# Antibody Fv changes against addiction module toxin RelE

Target, addiction module toxin RelE: MTPRTQEKLRYAVAILETVQPIPTKFVKKLTNTDFYELRVSVDNEVRVILFAADNENINLASSVVLLNGFVKKSTKDYDKEITKAINILRRLL

Starting Fv, with each chain numbered sequentially: VH: QVQLVQSGAEVKKPGASVKVSCKASGYTFTSSSLHWVRQAPGQGLEWMGRIYIRIQIAKYAPRLQDRVTMTRDTSTSTVYMELSSLRSEDTAVYYCARVYVGEREDYWGQGTTVTVSS VL: DVVMTQSPLSLPVTLGQPASISCKSSQSLLGPGRNNRLHWFQQRPGQSPRRLIYKVSDRSSGVPDRFSGSGSGTDFTLKISRVEAEDVGVYYCMQRGPFTLTFGQGTRLEIK

This is the structural model for those sequences.
């Protein structure tokens, strides 16, 4: 991961921790799932799947888990990445 | 209004299993996790675990993890807690609860008494 | 595992007098953004528990302002400024991890 991408990811995490409500530029609910996506756009559309562990509304949660990251190439990527996210949670729990 | 309604009292022998149900109403069942908490007579509250409903993934208290299973049926909006290899120490009131951080209210079932006796 | 330790375990109080309950955790409960993951529950005789205080000091809906919470890190306190008869019951602190909960042993409040 490039230093520029790392810096933008760090900034997006800081927004998660400090800004309420979280701007939709940074975080979007993945409809019909338990997950959100963290959006980081540099040269590529980088996404990180988020799980709001203690509240289904991420704006009310005190604990947010960062799961898998990927480069979004198409909307079809989400089904596979959601399945990966579920498997990561199953291993963590 | 949110309600969590639990199944009735159970009497079991040591070594048996018990399965307690918790039927949820008044909110979108799959949108929240549910917790199970038990309380032995004259004792404090003991967290048993939680289940994330939509994905049916559970986290269990380490002390119970080998004996407890939590499941759900989305068609009936019901969560189940099954405890196997029962001992007299498992005699308790078992609660299901929706417990939030923040302004949203918590909701607790009425409790289910499970008695384990020879 | 986080251990939550309450003191006292038994608290007889005269009506109208203040009460104070201590809760200590084996690990810091300070989370991101300086949020402490400590909550207080009340269980009146014969009833299910209910939440009184969340995030150390925020009262749940319908909880009288005579209840207050304070503390940070590992040391927390629940105070009742003037105990009333309806306050009889057991009080639990509870820590909330991302996935788990842990209750203290409980403090039984009684009117002497």
């Amino acid at each position: 991961m490039t230093p520029r991408t790392q810096e933008k990811l760090r900034y997006a995490v800081a927004i998660l921790e400090t800004v309420q409500p979280i701007p939709t530029k940074f975080v979007k609910k993945l409809t019909n799932t338990d997950f959100y996506e963290l959006r980081v756009s540099v040269d590529n559309e980088v996404r990180v799947i988020l799980f709001a562990a203690d509240n289904e509304n991420i704006n009310l949660a005190s604990s947010v888990v960062l799961l898998n990251g990927f480069v979004k190439k198409s909307t079809k990527d989400y089904d596979k990445e959601i399945t990966k996210a579920i498997n990561i949670l199953r291993r963590l729990l | 209004q949110v309600q969590l309604v639990q199944s009735g009292a159970e009497v079991k022998k040591p070594g048996a299993s018990v399965k307690v149900s918790c039927k949820a109403s008044g909110y979108t069942f799959t949108s929240s996790s549910l917790h199970w908490v038990r309380q032995a007579p004259g004792q404090g509250l003991e967290w048993m675990g939680r289940i994330y409903i939509r994905i049916q993934i559970a986290k269990y208290a380490p002390r119970l993890q080998d004996r407890v299973t939590m499941t759900r049926d989305t068609s009936t909006s019901t969560v189940y807690m099954e405890l196997s290899s029962l001992r007299s120490e498992d005699t308790a009131v078992y609660y299901c609860a929706r417990v939030y951080v923040g302004e949203r209210e918590d909701y607790w079932g009425q409790g289910t008494t499970v008695t384990v006796s020879s | 595992d986080v251990v939550m330790t309450q003191s006292p375990l038994s608290l007889p109080v005269t009506l109208g007098q203040p009460a104070s309950i201590s809760c200590k955790s084996s690990q810091s409960l300070l989370g991101p953004g300086r949020n402490n993951r400590l909550h207080w529950f009340q269980q009146r005789p014969g009833q299910s528990p209910r939440r009184l205080i969340y995030k150390v000091s925020d009262r749940s809906s319908g909880v009288p302002d005579r209840f207050s919470g304070s503390g940070s890190g590992t040391d927390f306190t629940l105070k009742i400024s003037r105990v009333e008869a309806e306050d009889v019951g057991v009080y639990y602190c509870m820590q909330r991890g991302p996935f788990t909960l842990t209750f203290g042993q409980g403090t039984r409040l009684e009117i002497k």

All structures and binding effects here are computed estimates, and none has been tested by experiment.

## The heavy-chain loops and their surroundings

The first mutant is heavy G102→K. Taken on its own, the change is predicted to be binding-neutral, so the starting Fv remains the parent. The glycine, in CDR-H3, has no lasting contact with the target. Lysine rests against target L60 and hydrogen-bonds to the backbone of N59 and L60. Meanwhile the heavy V101 backbone loses its bond to target N55, which may cancel the gain.

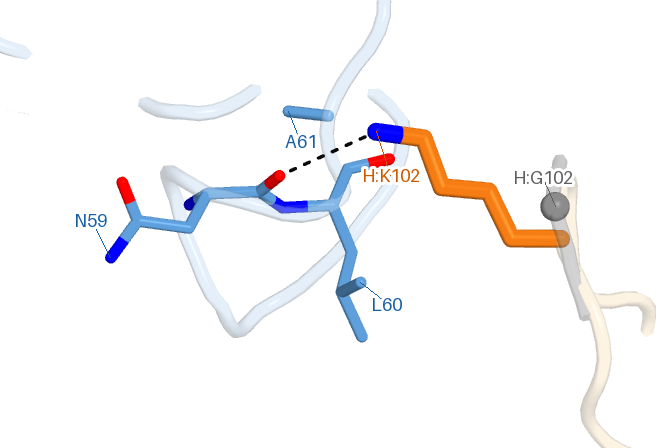
Heavy G102→K beside target N59, L60 and A61, with the old side chain gray, the new one orange and target residues blue. Here and below, any dashes link polar atoms that lie close in one sampled model; some don't hold up in repeat predictions, and the text doesn't count them.

Heavy R54→S, in CDR-H2, weakens predicted binding and is dropped. Arginine lies against target T33 and D34, bonding to the T33 backbone and forming a salt bridge with D34. Serine manages only a hydrogen bond to D34. Arginine's reach and charge seem worth more than any repulsion from nearby target K29.

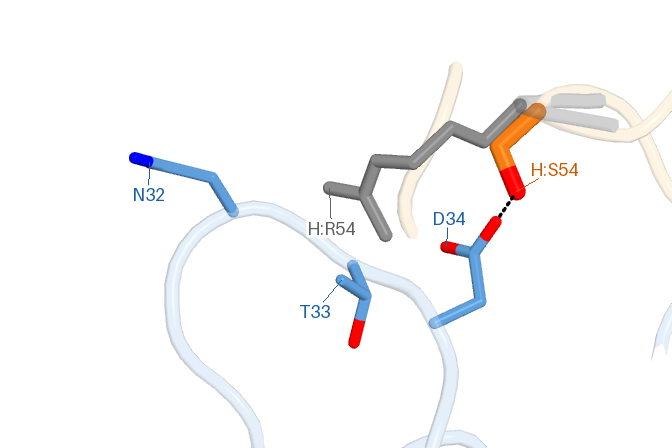
Heavy R54→S beside target N32, T33 and D34.

Here is how the mutant with heavy I57→S and light P98→F fares: it is predicted to bind far worse, and the parent stays. Heavy I57 in CDR-H2 covers target L89, R90 and L93, while light P98 in CDR-L3 meets target S63. The mutant cannot be placed reliably on the target. Lost hydrophobic cover or a bulky ring in place of a rigid proline could each be responsible.

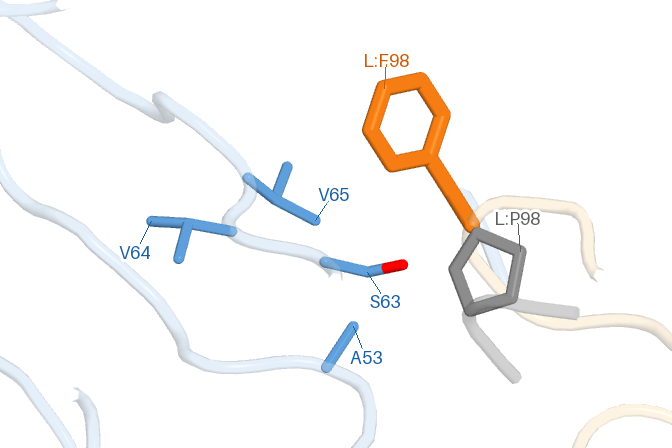
Light P98→F with target A53, S63, V64 and V65.

By itself, heavy Y52→F appears to disfavor binding in the model and is not kept. Both rings sit against target F51 and L93, but phenylalanine lacks the hydroxyl that bonds to the target A53 backbone. Hydrogen bonds from heavy Y100 to target E56 and from light R96 to target D54 also disappear, suggesting that this CDR-H2 hydroxyl helps align the wider interface.

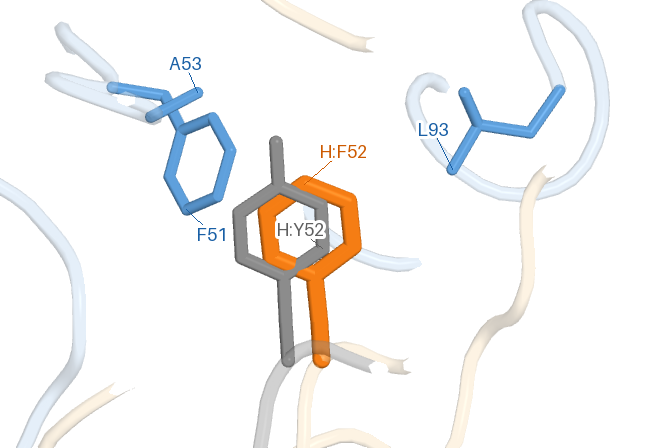
Heavy Y52→F with target F51, A53 and L93.

Combining heavy Y52→N with heavy R54→M greatly weakens predicted binding, so neither is retained. The pair removes the ring that meets target F51 and L93 and the charge that pairs with target D34. No trustworthy bound arrangement emerges. The result fits the earlier losses at both positions, though the share of each change is unknown.

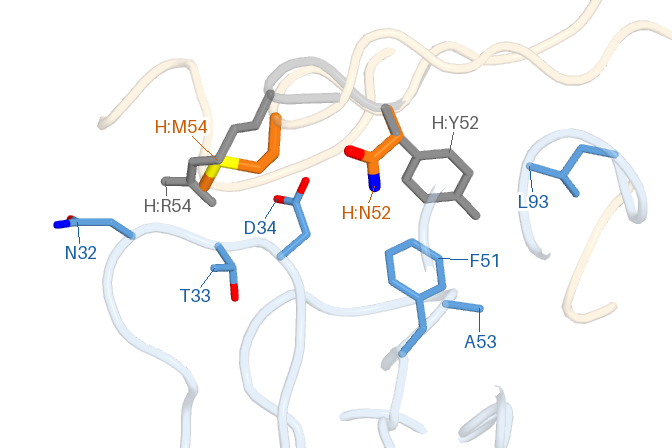
Heavy Y52→N and R54→M, overlaid on the parent's pose, with target N32, T33, D34, F51, A53 and L93.

## The light-chain side of the interface

For light F99→L, the prediction is this: it binds the target worse, and phenylalanine stays. The CDR-L3 ring spans target F51, A53, V65 and L93, whereas leucine reaches only L93. Hydrophobic character alone seems insufficient for such a broad patch.

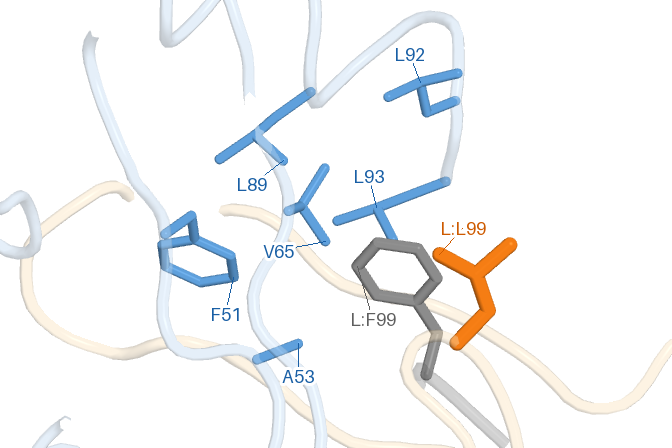
Light F99→L with target F51, A53, V65, L89, L92 and L93.

Taken together, heavy R50→Y and light F99→V appear to disfavor modelled binding strongly, and both are dropped. In the parent, heavy R50 in CDR-H2 hydrogen-bonds to the backbone of target A53, a residue that light F99 also contacts. The mutant's placement is too uncertain to assign contacts. Valine probably covers even less of the patch than leucine, but the tyrosine may contribute too.

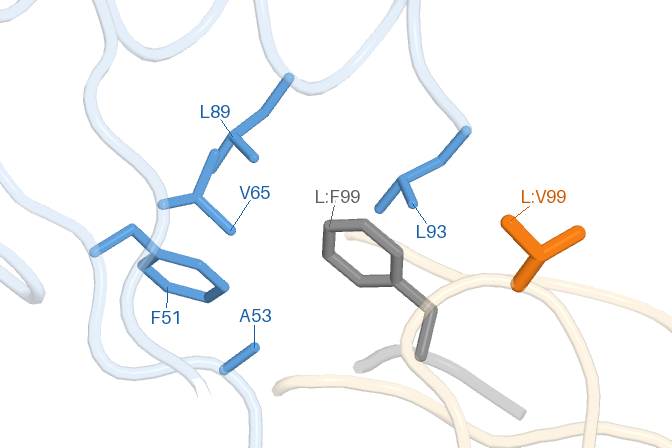
Light F99→V, overlaid on the parent's pose, with target F51, A53, V65, L89 and L93.

Light R96→F leaves predicted binding essentially unchanged and is not adopted. This CDR-L3 arginine lies against target D54 and bonds to its backbone, while phenylalanine only grazes D54 and S62. A new backbone bond between light G33 and target E17 may compensate in part.

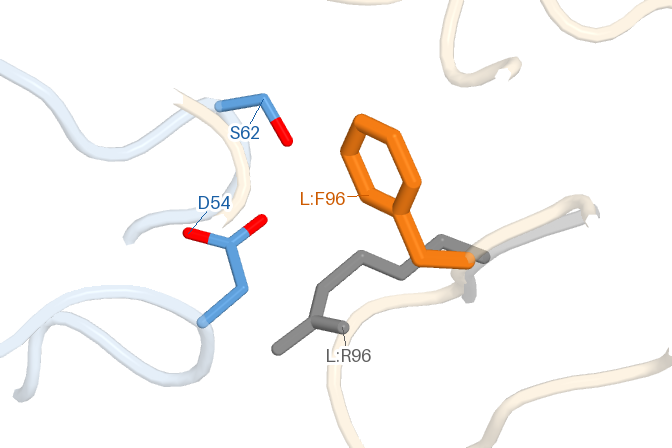
Light R96→F beside target D54 and S62.

Here is the result for heavy V101→T with light P32→R: the mutant is predicted to bind better and becomes the parent. In CDR-L1, proline hardly reaches target E17. Arginine hydrogen-bonds to the backbone of target L16, I58 and A61 and lies against E17, S62 and V64. The backbones of light R32 and G33 also pair with those of target S62 and E17, respectively. Heavy T101 makes only glancing contacts and loses valine's backbone bond to target N55. Arginine, able to donate to several carbonyls at once, looks the likelier source of the gain, but neither change is tested alone.

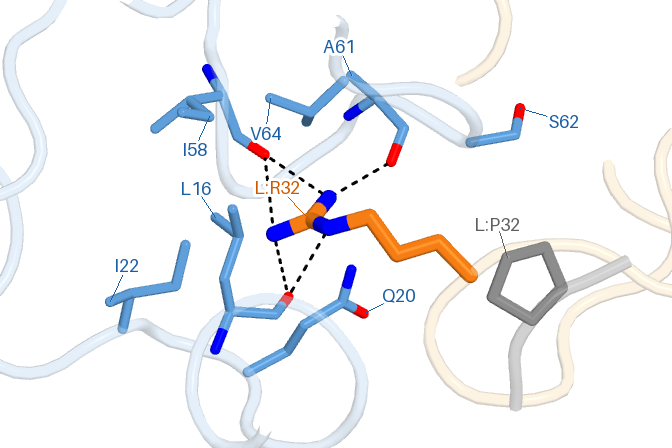
Light P32→R with target L16, Q20, I22, I58, A61, S62 and V64.

On its own, light R96→Q appears to favor binding in the model and is carried forward. Glutamine keeps both the packing and the backbone hydrogen bond at target D54. Elsewhere, heavy Y52 gains contact with target A53 and heavy Y100 with target N55. A smaller polar side chain may let neighboring loops settle closer. Loss of charge is unlikely to be the whole explanation, since phenylalanine brings no gain in the earlier parent.

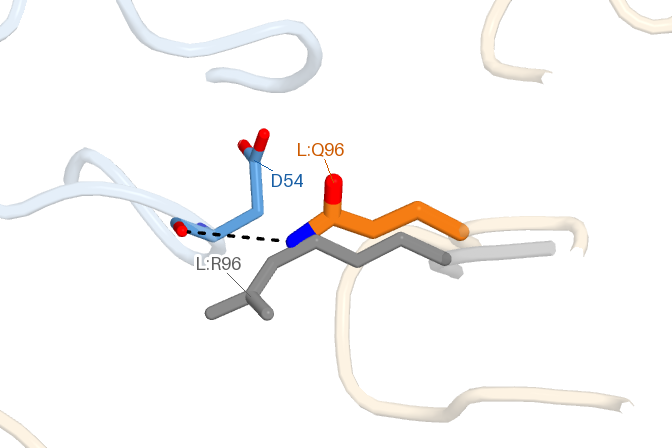
Light R96→Q beside target D54.

Light R32→K with light P98→N weakens predicted binding, and the parent is unchanged. Lysine keeps the backbone pairing with target S62 and the contact with V64, but loses arginine's bonds to L16, I58 and A61. Asparagine trades proline's packing against target S63 for a hydrogen bond. Positive charge alone seems unable to replace arginine's forked tip, although removing the proline may also loosen CDR-L3.

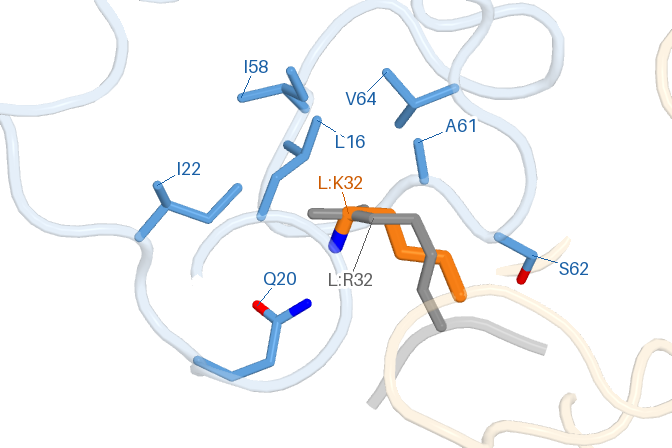
Light R32→K with target L16, Q20, I22, I58, A61, S62 and V64.

## The target's D54–S62 loop and flanking surfaces

As for heavy I55→L with heavy R104→P, the mutant is predicted to bind about the same and is set aside. Leucine in CDR-H2 meets target I86 just as isoleucine does. Proline in CDR-H3 gives up the salt bridge to target E56, while heavy T101 gains backbone bonds to target D54 and N55. Either the bridge contributes little or these bonds make up for it.

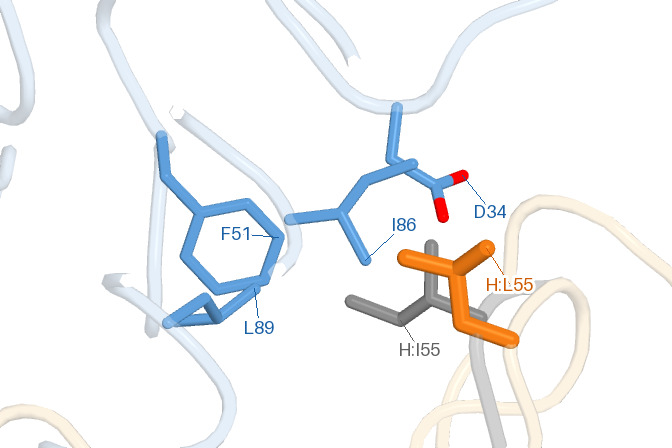
Heavy I55→L with target D34, F51, I86 and L89.

Taken alone, heavy T101→S appears binding-neutral in the model, so threonine stays. In the current parent, threonine bonds to the target L60 backbone. Serine keeps that bond and adds one to target D54, but light Q96 loses its own bond to D54. Either small hydroxyl side chain seems to suit this polar loop.

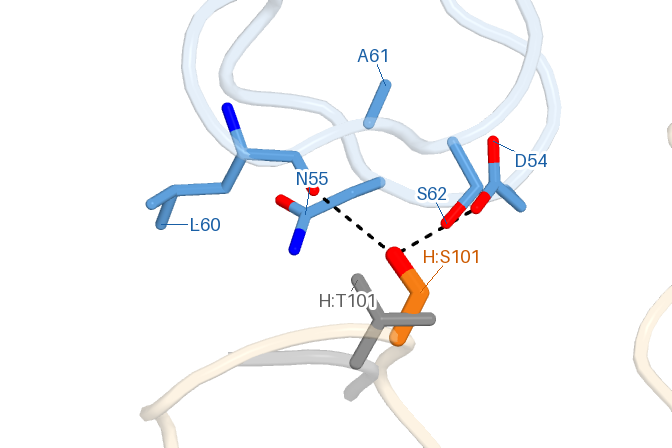
Heavy T101→S with target D54, N55, L60, A61 and S62.

Light R32→W together with light Q96→H weakens computed binding, and neither is kept. Tryptophan lies across target L16, E17, S62, V64 and L66 and still bonds to the L16 backbone, but no longer to I58 or A61. Histidine touches target D54 and S62 without glutamine's hydrogen bond. Broader packing apparently fails to repay the lost bonds, though the cost cannot be assigned to one position.

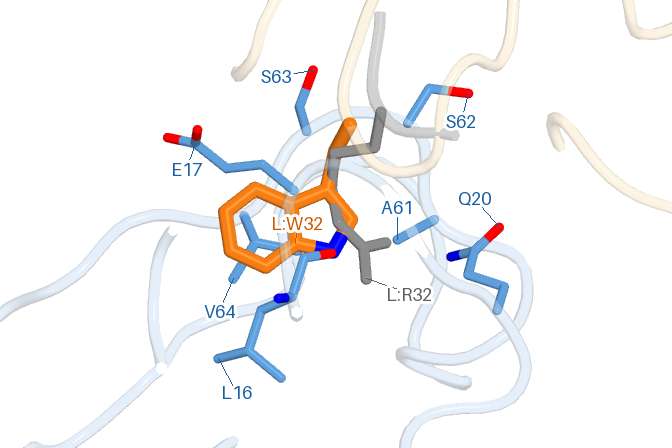
Light R32→W with target L16, E17, Q20, A61, S62, S63 and V64.

Here is how heavy R54→N with heavy K59→M comes out: it is predicted to bind far worse and is discarded. Asparagine stays against target N32, T33 and D34 but cannot form the salt bridge. Methionine extends lysine's contact with target L93 to F51 and L89, while heavy Y52 and I57 both lose touch with L93. The missing charge echoes heavy R54→S, and methionine may also crowd its CDR-H2 neighbors.

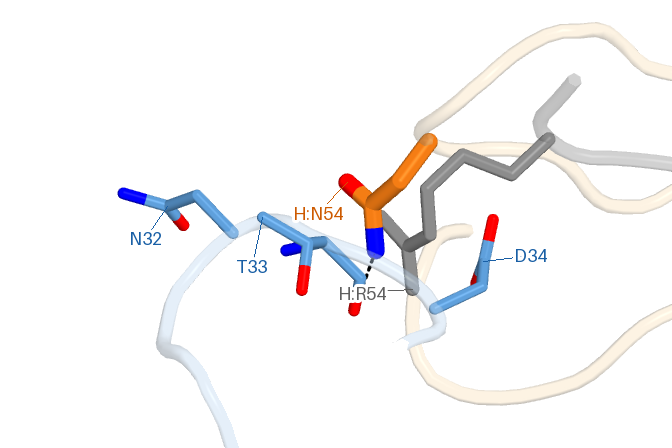
Heavy R54→N beside target N32, T33 and D34.

As a pair, heavy I57→L and heavy G102→K are predicted to favor binding, and both enter the parent. Leucine covers the same target L89, R90 and L93 as isoleucine. Lysine now rests against target E56, where its charge may suit the acidic side chain, although no salt bridge is seen. Heavy Y100 and T101 gain backbone bonds to target N55, and Y100 trades its bond to target E56 for one to the L60 backbone. Because heavy G102→K alone is neutral in the starting Fv, the gain could come from leucine, from the combination, or from lysine in its altered surroundings.

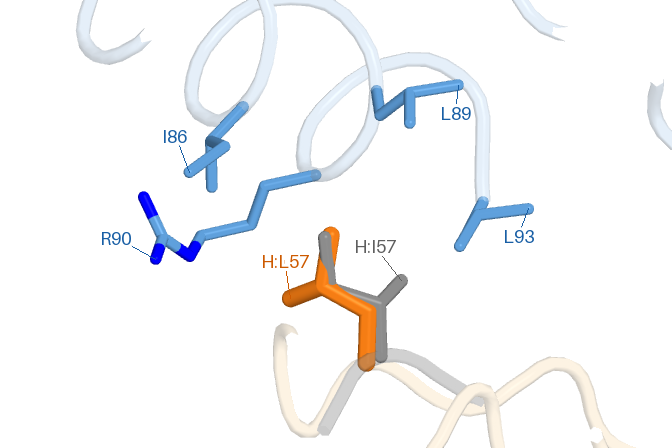
Heavy I57→L with target I86, L89, R90 and L93.

## The whole interface

The best design carries heavy I57→L, V101→T and G102→K with light P32→R and R96→Q. It is predicted to bind far better than the starting Fv, and its interface is modelled with confidence.

Final Fv: VH: QVQLVQSGAEVKKPGASVKVSCKASGYTFTSSSLHWVRQAPGQGLEWMGRIYIRIQLAKYAPRLQDRVTMTRDTSTSTVYMELSSLRSEDTAVYYCARVYTKEREDYWGQGTTVTVSS VL: DVVMTQSPLSLPVTLGQPASISCKSSQSLLGRGRNNRLHWFQQRPGQSPRRLIYKVSDRSSGVPDRFSGSGSGTDFTLKISRVEAEDVGVYYCMQQGPFTLTFGQGTRLEIK

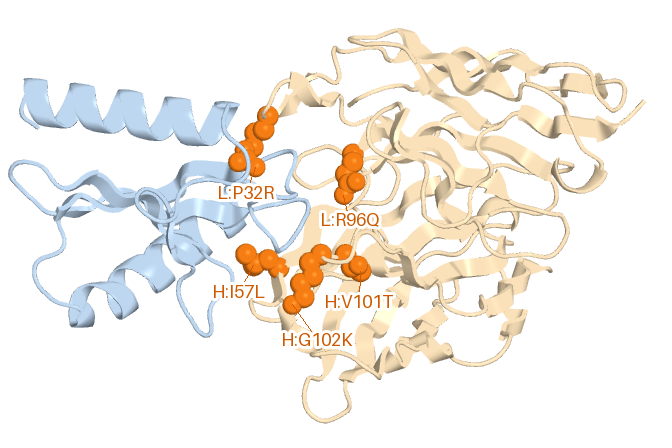
The final complex, with the target pale blue, the Fv pale orange and side chains that differ from the start as orange spheres.

The predictions favor broad cover of RelE's hydrophobic patch around F51, V65, L89 and L93. That means an aromatic ring at light 99, tyrosine with its hydroxyl at heavy 52, and isoleucine or leucine at heavy 55 and 57. Beside the patch, they favor arginine at heavy 54 to pair with target D34.

They also favor side chains that hydrogen-bond to the target backbone: arginine at light 32 for L16, I58 and A61, and glutamine at light 96 for D54. CDR-H3 looks more permissive, accepting serine or threonine at heavy 101, lysine at heavy 102 and loss of the heavy R104 salt bridge.

The changes to avoid, by these predictions, are shrinking light F99, removing the heavy Y52 hydroxyl and neutralizing heavy R54. Replacing light R32, light P98, heavy R50 or heavy K59, or putting serine at heavy 57 or histidine at light 96, also deserves caution, though that evidence comes only from paired changes.